Engineer: The target is transcription elongation factor GreB: MSTNIITTEGHAALKKELDHLWRVYRPEITQKVTWAASLGDRSENADYQYNKKLLREIDRRVRYLRKRLEDVKVVDYSPQQEGKVFFGAWVDIENDDGEQLRFRIVGYDEIHGRNDYISIDSPMARALLKKEEGDEVVVHTPTGEATWYVNRISYLGSDAQ

The starting binder is a nanobody: QVQLVESGGGLVQAGGSLRLSCAASGLTISTFDMGWFRQAPGKEREFVAAISIGGSTEYADSVKGRFTISRDNSKNTQYLQMNSLKPEDTAVYYCAAFERLGSSGRAILFYWGQGTQVTVSS

Where do they meet?

Analyst: The nanobody's CDR3 covers a largely hydrophobic patch formed by target L101, F103, I118, P123, M124 and V139, with polar links to target E99, N115 and S122. CDR1 reaches target M1, Y108 and P123, and the framework rests on target P142. Numbering is sequential along each chain, with no antibody scheme. All structures and binding outcomes here are computed, not measured.

Engineer: The first candidate is L109P in CDR3, where leucine grazes target T141 and P142. Does it gain affinity?

Analyst: No, predicted affinity falls sharply, and no reliable binding arrangement emerges. Such light contacts hardly explain that; proline may distort the loop by restricting its backbone.

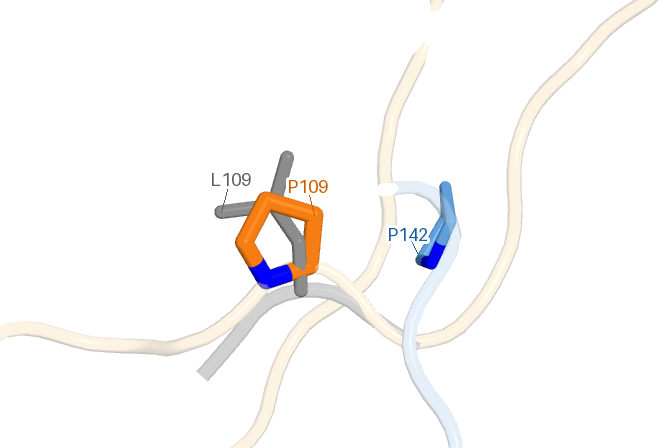
Binder L109P beside target P142, with the old side chain gray, the new one orange and target residues blue. Each close-up shows one of several predicted models, with close polar atoms joined by dashes; the discussion ignores those that don't recur across predictions.

Engineer: G54 in CDR2 just brushes target H112. Is G54N harmful or helpful?

Analyst: Neither; it is predicted to be roughly neutral. Asparagine skims target H112 and G113, apparently adding too little to matter. The starting design remains the incumbent, the best so far and the base for the next candidate.

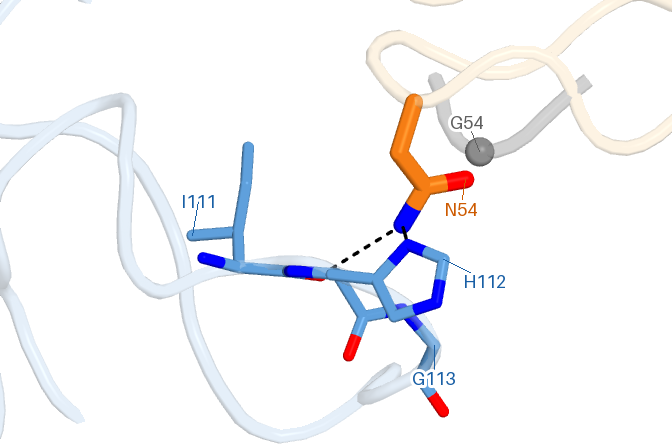
Binder G54N near target I111, H112 and G113.

Engineer: G102 in CDR3 shares a backbone-to-backbone hydrogen bond with target N115. Does G102D improve complementarity?

Analyst: No, modelled binding worsens greatly, and the binder's placement becomes uncertain. Aspartate may be unwelcome near acidic target residues such as E99 and D116.

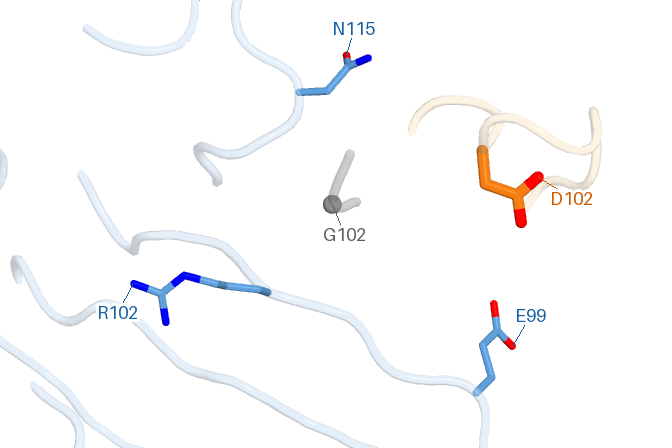
Binder G102D overlaid on the earlier pose, with target E99, R102 and N115.

Engineer: In CDR3, binder E99 hydrogen-bonds to target S122, while Y111 grazes target P123 and P142. Do E99W and Y111L together raise affinity?

Analyst: No, expected affinity drops steeply, with no dependable pose. Tryptophan could crowd a polar contact, but the two edits cannot be separated.

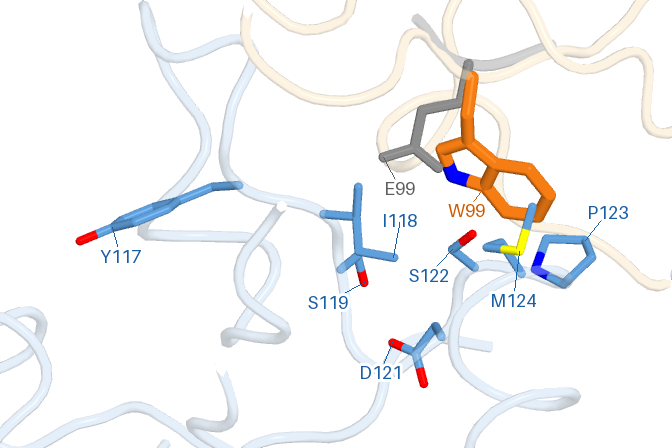
Binder E99W overlaid on the earlier pose, near target S119, S122 and P123.

Engineer: T28 in CDR1 hydrogen-bonds to the backbone of target M1, and I108 in CDR3 lightly touches target W148. Does T28A with I108T help or harm?

Analyst: It harms the predicted complex badly, leaving its geometry unresolved. Alanine removes a hydroxyl and threonine reduces hydrophobic surface; either might be responsible.

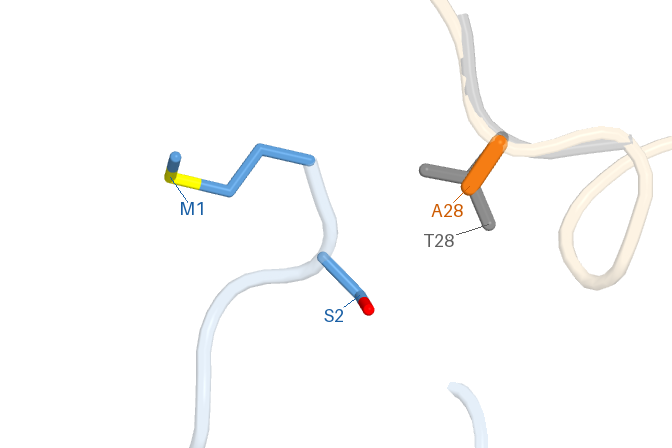
Binder T28A overlaid on the earlier pose, beside target M1 and S2.

Engineer: Binder R106 forms a salt bridge with target E99 and lies against target L101. Binder F110 covers target P123, M124 and V139. Do the CDR3 edits R106K and F110L improve the fit?

Analyst: No, computed binding worsens, and no trustworthy pose results. Lysine keeps the charge with less reach, while leucine gives up an aromatic face. The pairing leaves the cause open.

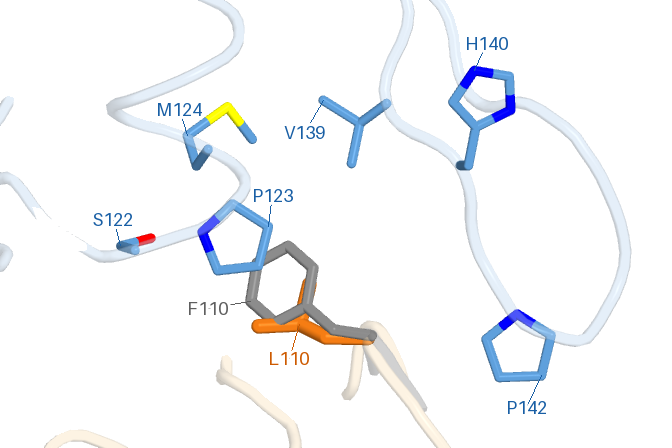
Binder F110L overlaid on the earlier pose, near target P123, M124 and V139.

Engineer: F32 in CDR1 rests on target P123, and binder Y111 lies at the fringe of target P123 and P142. Do F32W and Y111F bring a gain in affinity?

Analyst: No, predicted affinity is much lower, and the binder has no clear placement. One edit enlarges a ring already against the target, and the other removes a hydroxyl. Crowding by tryptophan is plausible, though neither edit is isolated.

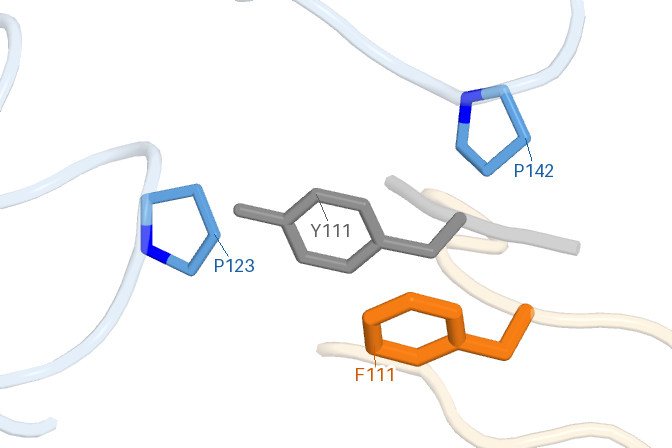
Binder Y111F near target P123 and P142.

Engineer: Back to CDR2 and the glycine grazing target H112. Is G54Y harmful or helpful to the complex?

Analyst: Harmful; predicted binding weakens, and the docking is uncertain. Since asparagine is tolerated here, glycine itself seems dispensable, but the larger ring may be hard to accommodate.

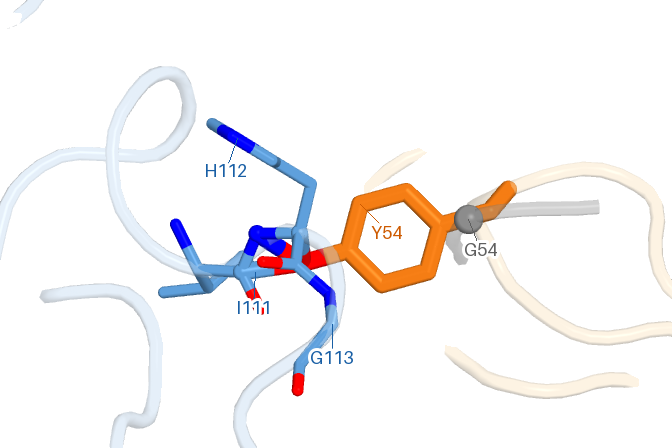
Binder G54Y near target I111, H112 and G113.

Engineer: S104 in CDR3 makes only glancing contact with target L101. Does S104L improve complementarity there?

Analyst: No, modelled binding is far worse, with no settled arrangement. A hydrophobic neighbour does not guarantee room for another leucine. The loop may need a small or polar residue here, though the faint contact does not establish why.

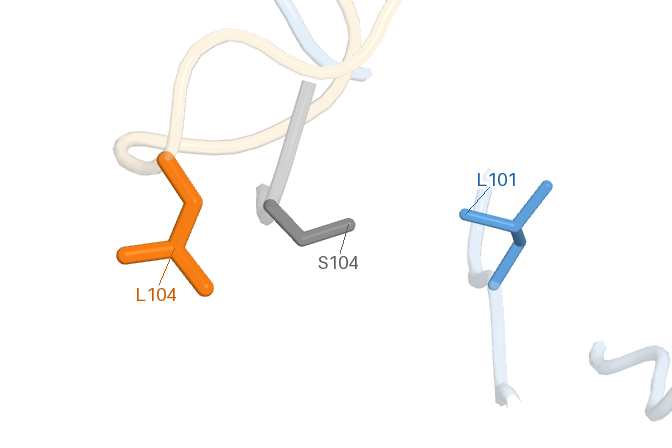
Binder S104L beside target L101.

Engineer: The next candidate changes only binder Y111, with its marginal contacts to target P123 and P142. Is Y111Q a gain-of-affinity edit?

Analyst: Yes, predicted affinity improves, and this candidate becomes the incumbent. Glutamine has no consistent contact with the target, but the pose shifts. Binder L27 and F32 now lie against target Y108, and the backbone of binder T28 hydrogen-bonds to that same tyrosine. Binder F32 and F110 leave target P123, and binder L101 leaves target M124. The benefit therefore looks indirect, perhaps from letting CDR1 settle around target Y108.

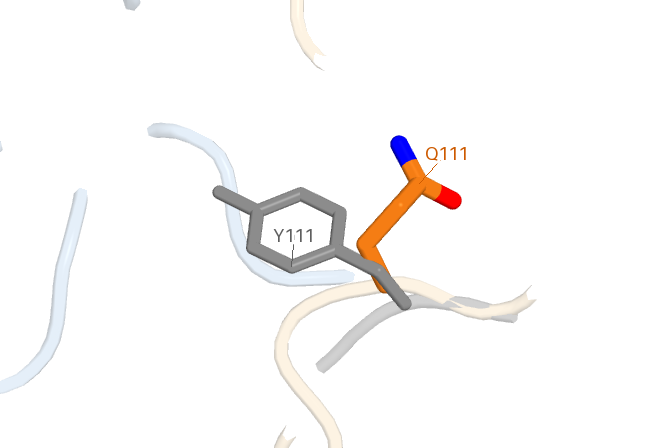
Binder Y111Q with the old binder overlaid on the new pose, and no target residue near enough to be drawn.

Engineer: With Y111Q in place, binder F98 presses on target P142, and binder L109 on target P123 and P142. Is the CDR3 pair F98E and L109T helpful or harmful?

Analyst: Very harmful to the computed complex, whose geometry becomes unreliable. Both edits put polar groups where hydrophobic side chains meet proline rings, which offer a charge little compensation. That mismatch is a likely cause, but the share of each edit is unknown.

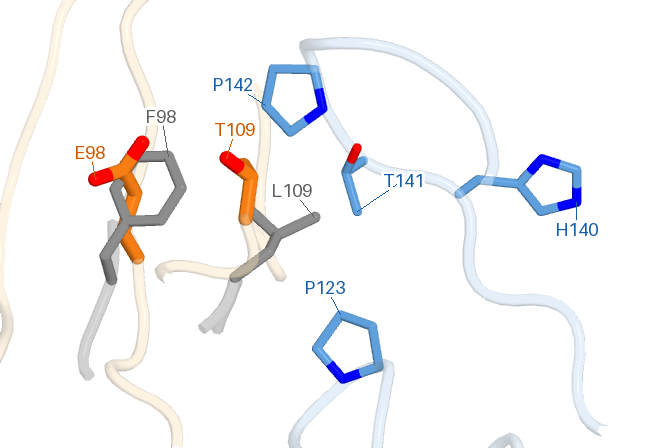
Binder L109T and F98E with target P123, H140, T141 and P142.

Engineer: S103 in CDR3 only skims target N115. Does S103A make a better fit?

Analyst: No, expected binding deteriorates sharply, and no convincing pose is found. The contact alone does not account for so large a loss. The serine hydroxyl may help hold the loop in shape.

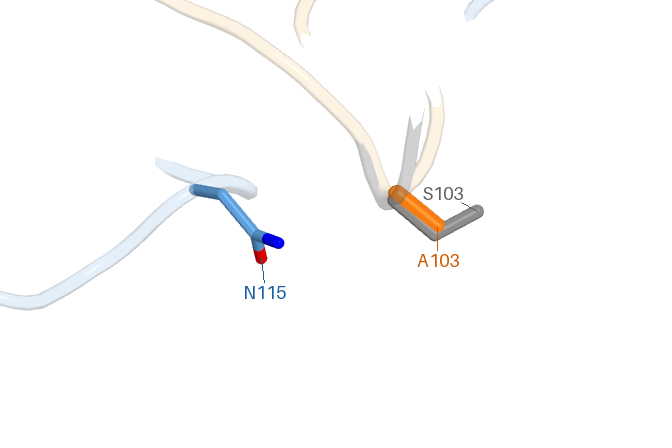
Binder S103A beside target N115.

Engineer: Binder G102 still has its backbone hydrogen bond to target N115. Does G102K raise affinity?

Analyst: Yes, modelled affinity rises, and the incumbent now carries Y111Q and G102K. Lysine lies along target R114 and N115, and its backbone hydrogen-bonds to target D116. Binder S103 gains backbone and side-chain hydrogen bonds to target D116, and binder I108 meets target I118, although binder L101 loses contact with target L101. Given the poor result with aspartate on the starting design, a long, positive side chain may suit the surroundings of target D116 better than a short, negative one. No salt bridge from this lysine appears, however.

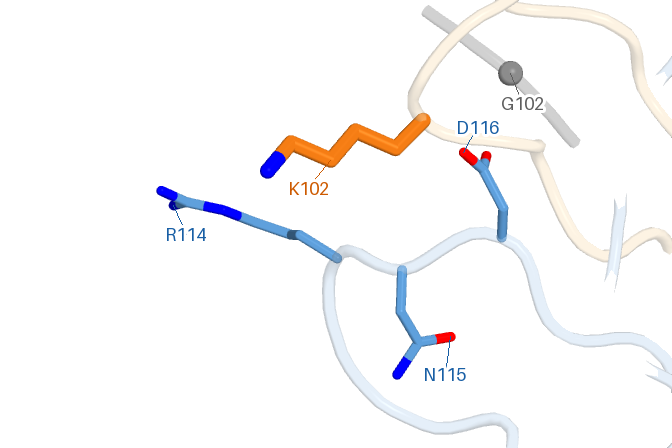
Binder G102K with target R114, N115 and D116.

Engineer: In this incumbent's CDR1, the G26 backbone hydrogen-bonds to target Y108, and F32 sits against target I111. Do G26V and F32L harm or help?

Analyst: They do severe harm to predicted binding and leave the pose in doubt. Valine may resist a backbone shape that glycine allows, and leucine may cover target I111 less well than a ring. Either or both could matter.

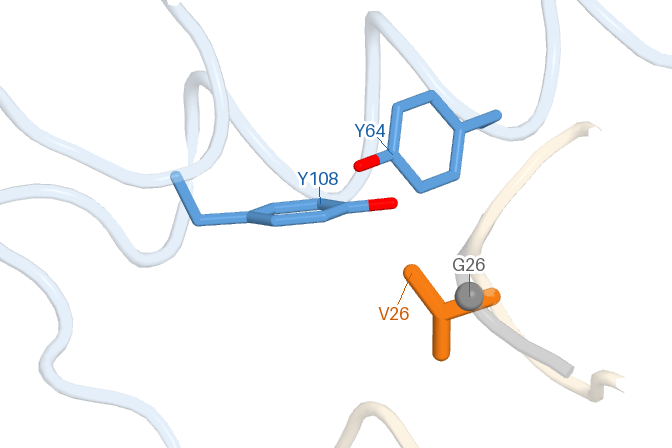
Binder G26V overlaid on the earlier pose, with target Y64 and Y108.

Engineer: Binder S104 still just brushes target L101. Does S104L improve complementarity now that Y111Q and G102K are present?

Analyst: No, computed binding again falls a long way, without a dependable arrangement. The same result in two backgrounds suggests a local problem with leucine in this part of the loop.

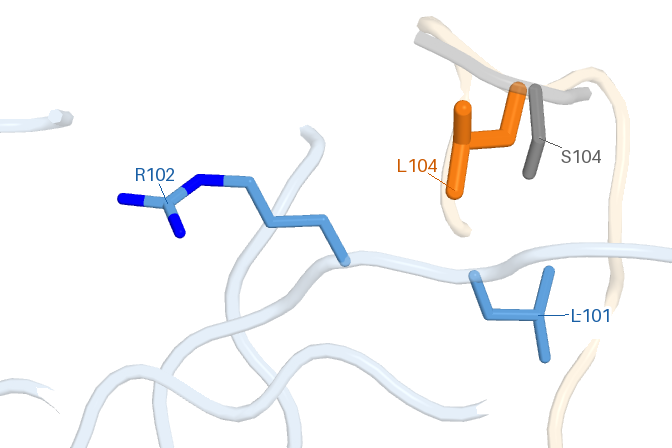
Binder S104L near target L101 and R102.

Engineer: Binder R106 now lies against target E99, L101 and W148, keeping its salt bridge to that glutamate. Is R106V a gain-of-affinity edit?

Analyst: No, it greatly reduces expected affinity, and the binder cannot be placed with confidence. Valine is short and uncharged, so it cannot form the salt bridge. This single edit suggests that the position needs charge, reach or both.

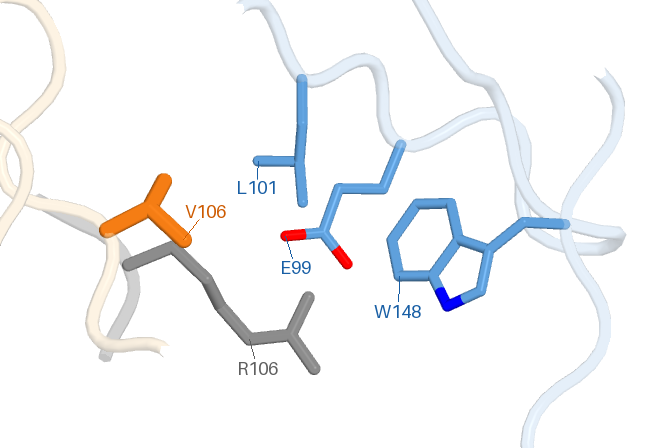
Binder R106V overlaid on the earlier pose, with target E99, L101 and W148.

Engineer: Binder E99 touches target I111, while binder R106 pairs with the target's own E99. Is E99L with R106Y harmful or helpful?

Analyst: Harmful, by a wide margin in the predictions, and the pose is unresolved. Tyrosine offers bulk without a positive charge, and leucine lacks glutamate's ability to accept side-chain hydrogen bonds. A lost salt bridge would fit the valine result, but E99L may contribute too.

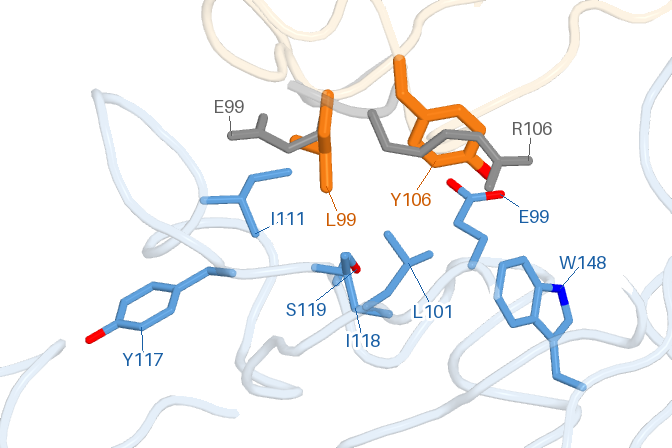
Binder R106Y and E99L overlaid on the earlier pose, near target E99, L101, I111, S119 and W148.

Engineer: Binder F32 rests on target I111, and binder R106 contacts target E99, L101 and W148. Do F32Y and R106K improve complementarity?

Analyst: Yes, predicted binding improves, and both edits join the incumbent. Tyrosine stays against target I111. Lysine keeps the salt bridge to target E99 and the contact with target L101, but no longer lies on target W148. Elsewhere, binder I53 meets target G113, binder E99 hydrogen-bonds to target S119, and binder F110 settles on target S122. These conservative edits may preserve the existing chemistry while allowing a closer fit, though neither can take the credit alone. R106K also appears in the earlier loss with F110L, so that loss may reflect its partner edit or the different background.

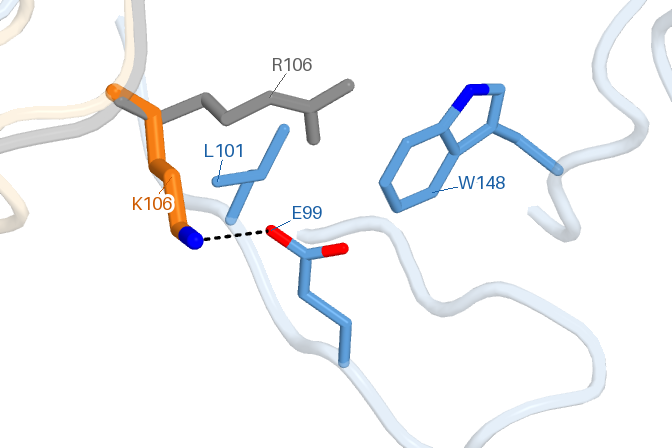
Binder R106K with target E99, L101 and W148.

Engineer: Which design is best overall?

Analyst: The one carrying F32Y, G102K, R106K and Y111Q: QVQLVESGGGLVQAGGSLRLSCAASGLTISTYDMGWFRQAPGKEREFVAAISIGGSTEYADSVKGRFTISRDNSKNTQYLQMNSLKPEDTAVYYCAAFERLKSSGKAILFQWGQGTQVTVSS

It is predicted to bind far better than the starting nanobody, although confidence in its modelled interface is only moderate.

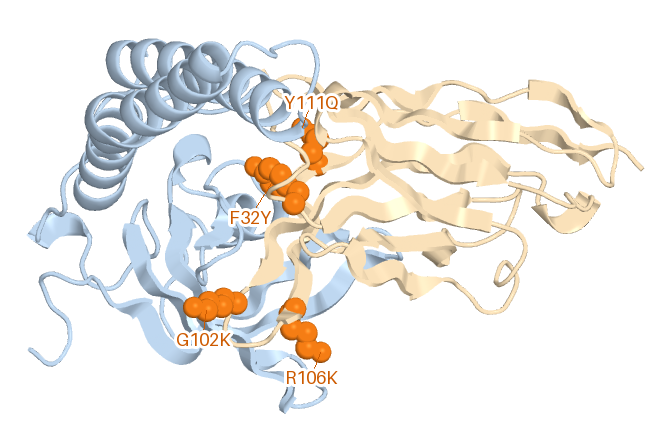
The whole final complex, with the target pale blue, the binder pale orange and the side chains that differ from the start as orange spheres.

Engineer: What does this target want from a binder?

Analyst: The predictions favor a CDR3 that combines hydrophobic coverage with a few well-placed polar groups. Binder L101 meets target F103, binder I108 covers target I118 and M124, and binder F110 lies against target Y108, D121 and S122. Binder F98 and L109 gather around target P142, along with framework F37, R45 and W112.

For the polar contacts, they favor a long, positive side chain at binder 106 facing target E99, lysine at binder 102 along target R114 and N115, and serine at binder 103 bonding to target D116. Binder E99 supplies hydrogen bonds to target S119. In CDR1, the best design keeps an aromatic ring at 32 against target I111, with backbone hydrogen bonds from G26 and L27 to target Y108. Glutamine is favored over tyrosine at binder 111 even without a lasting contact of its own.

They disfavor proline at binder 109, aspartate at 102, alanine at 103, leucine at 104, valine at 106 and tyrosine at 54. Polar replacements facing target P123 and P142 also look risky, as does losing the rings at binder 32 and 110 or the glutamate at binder 99, though that evidence comes only from paired edits. In these predictions, a CDR3 residue that makes little contact with the target is seldom free to change.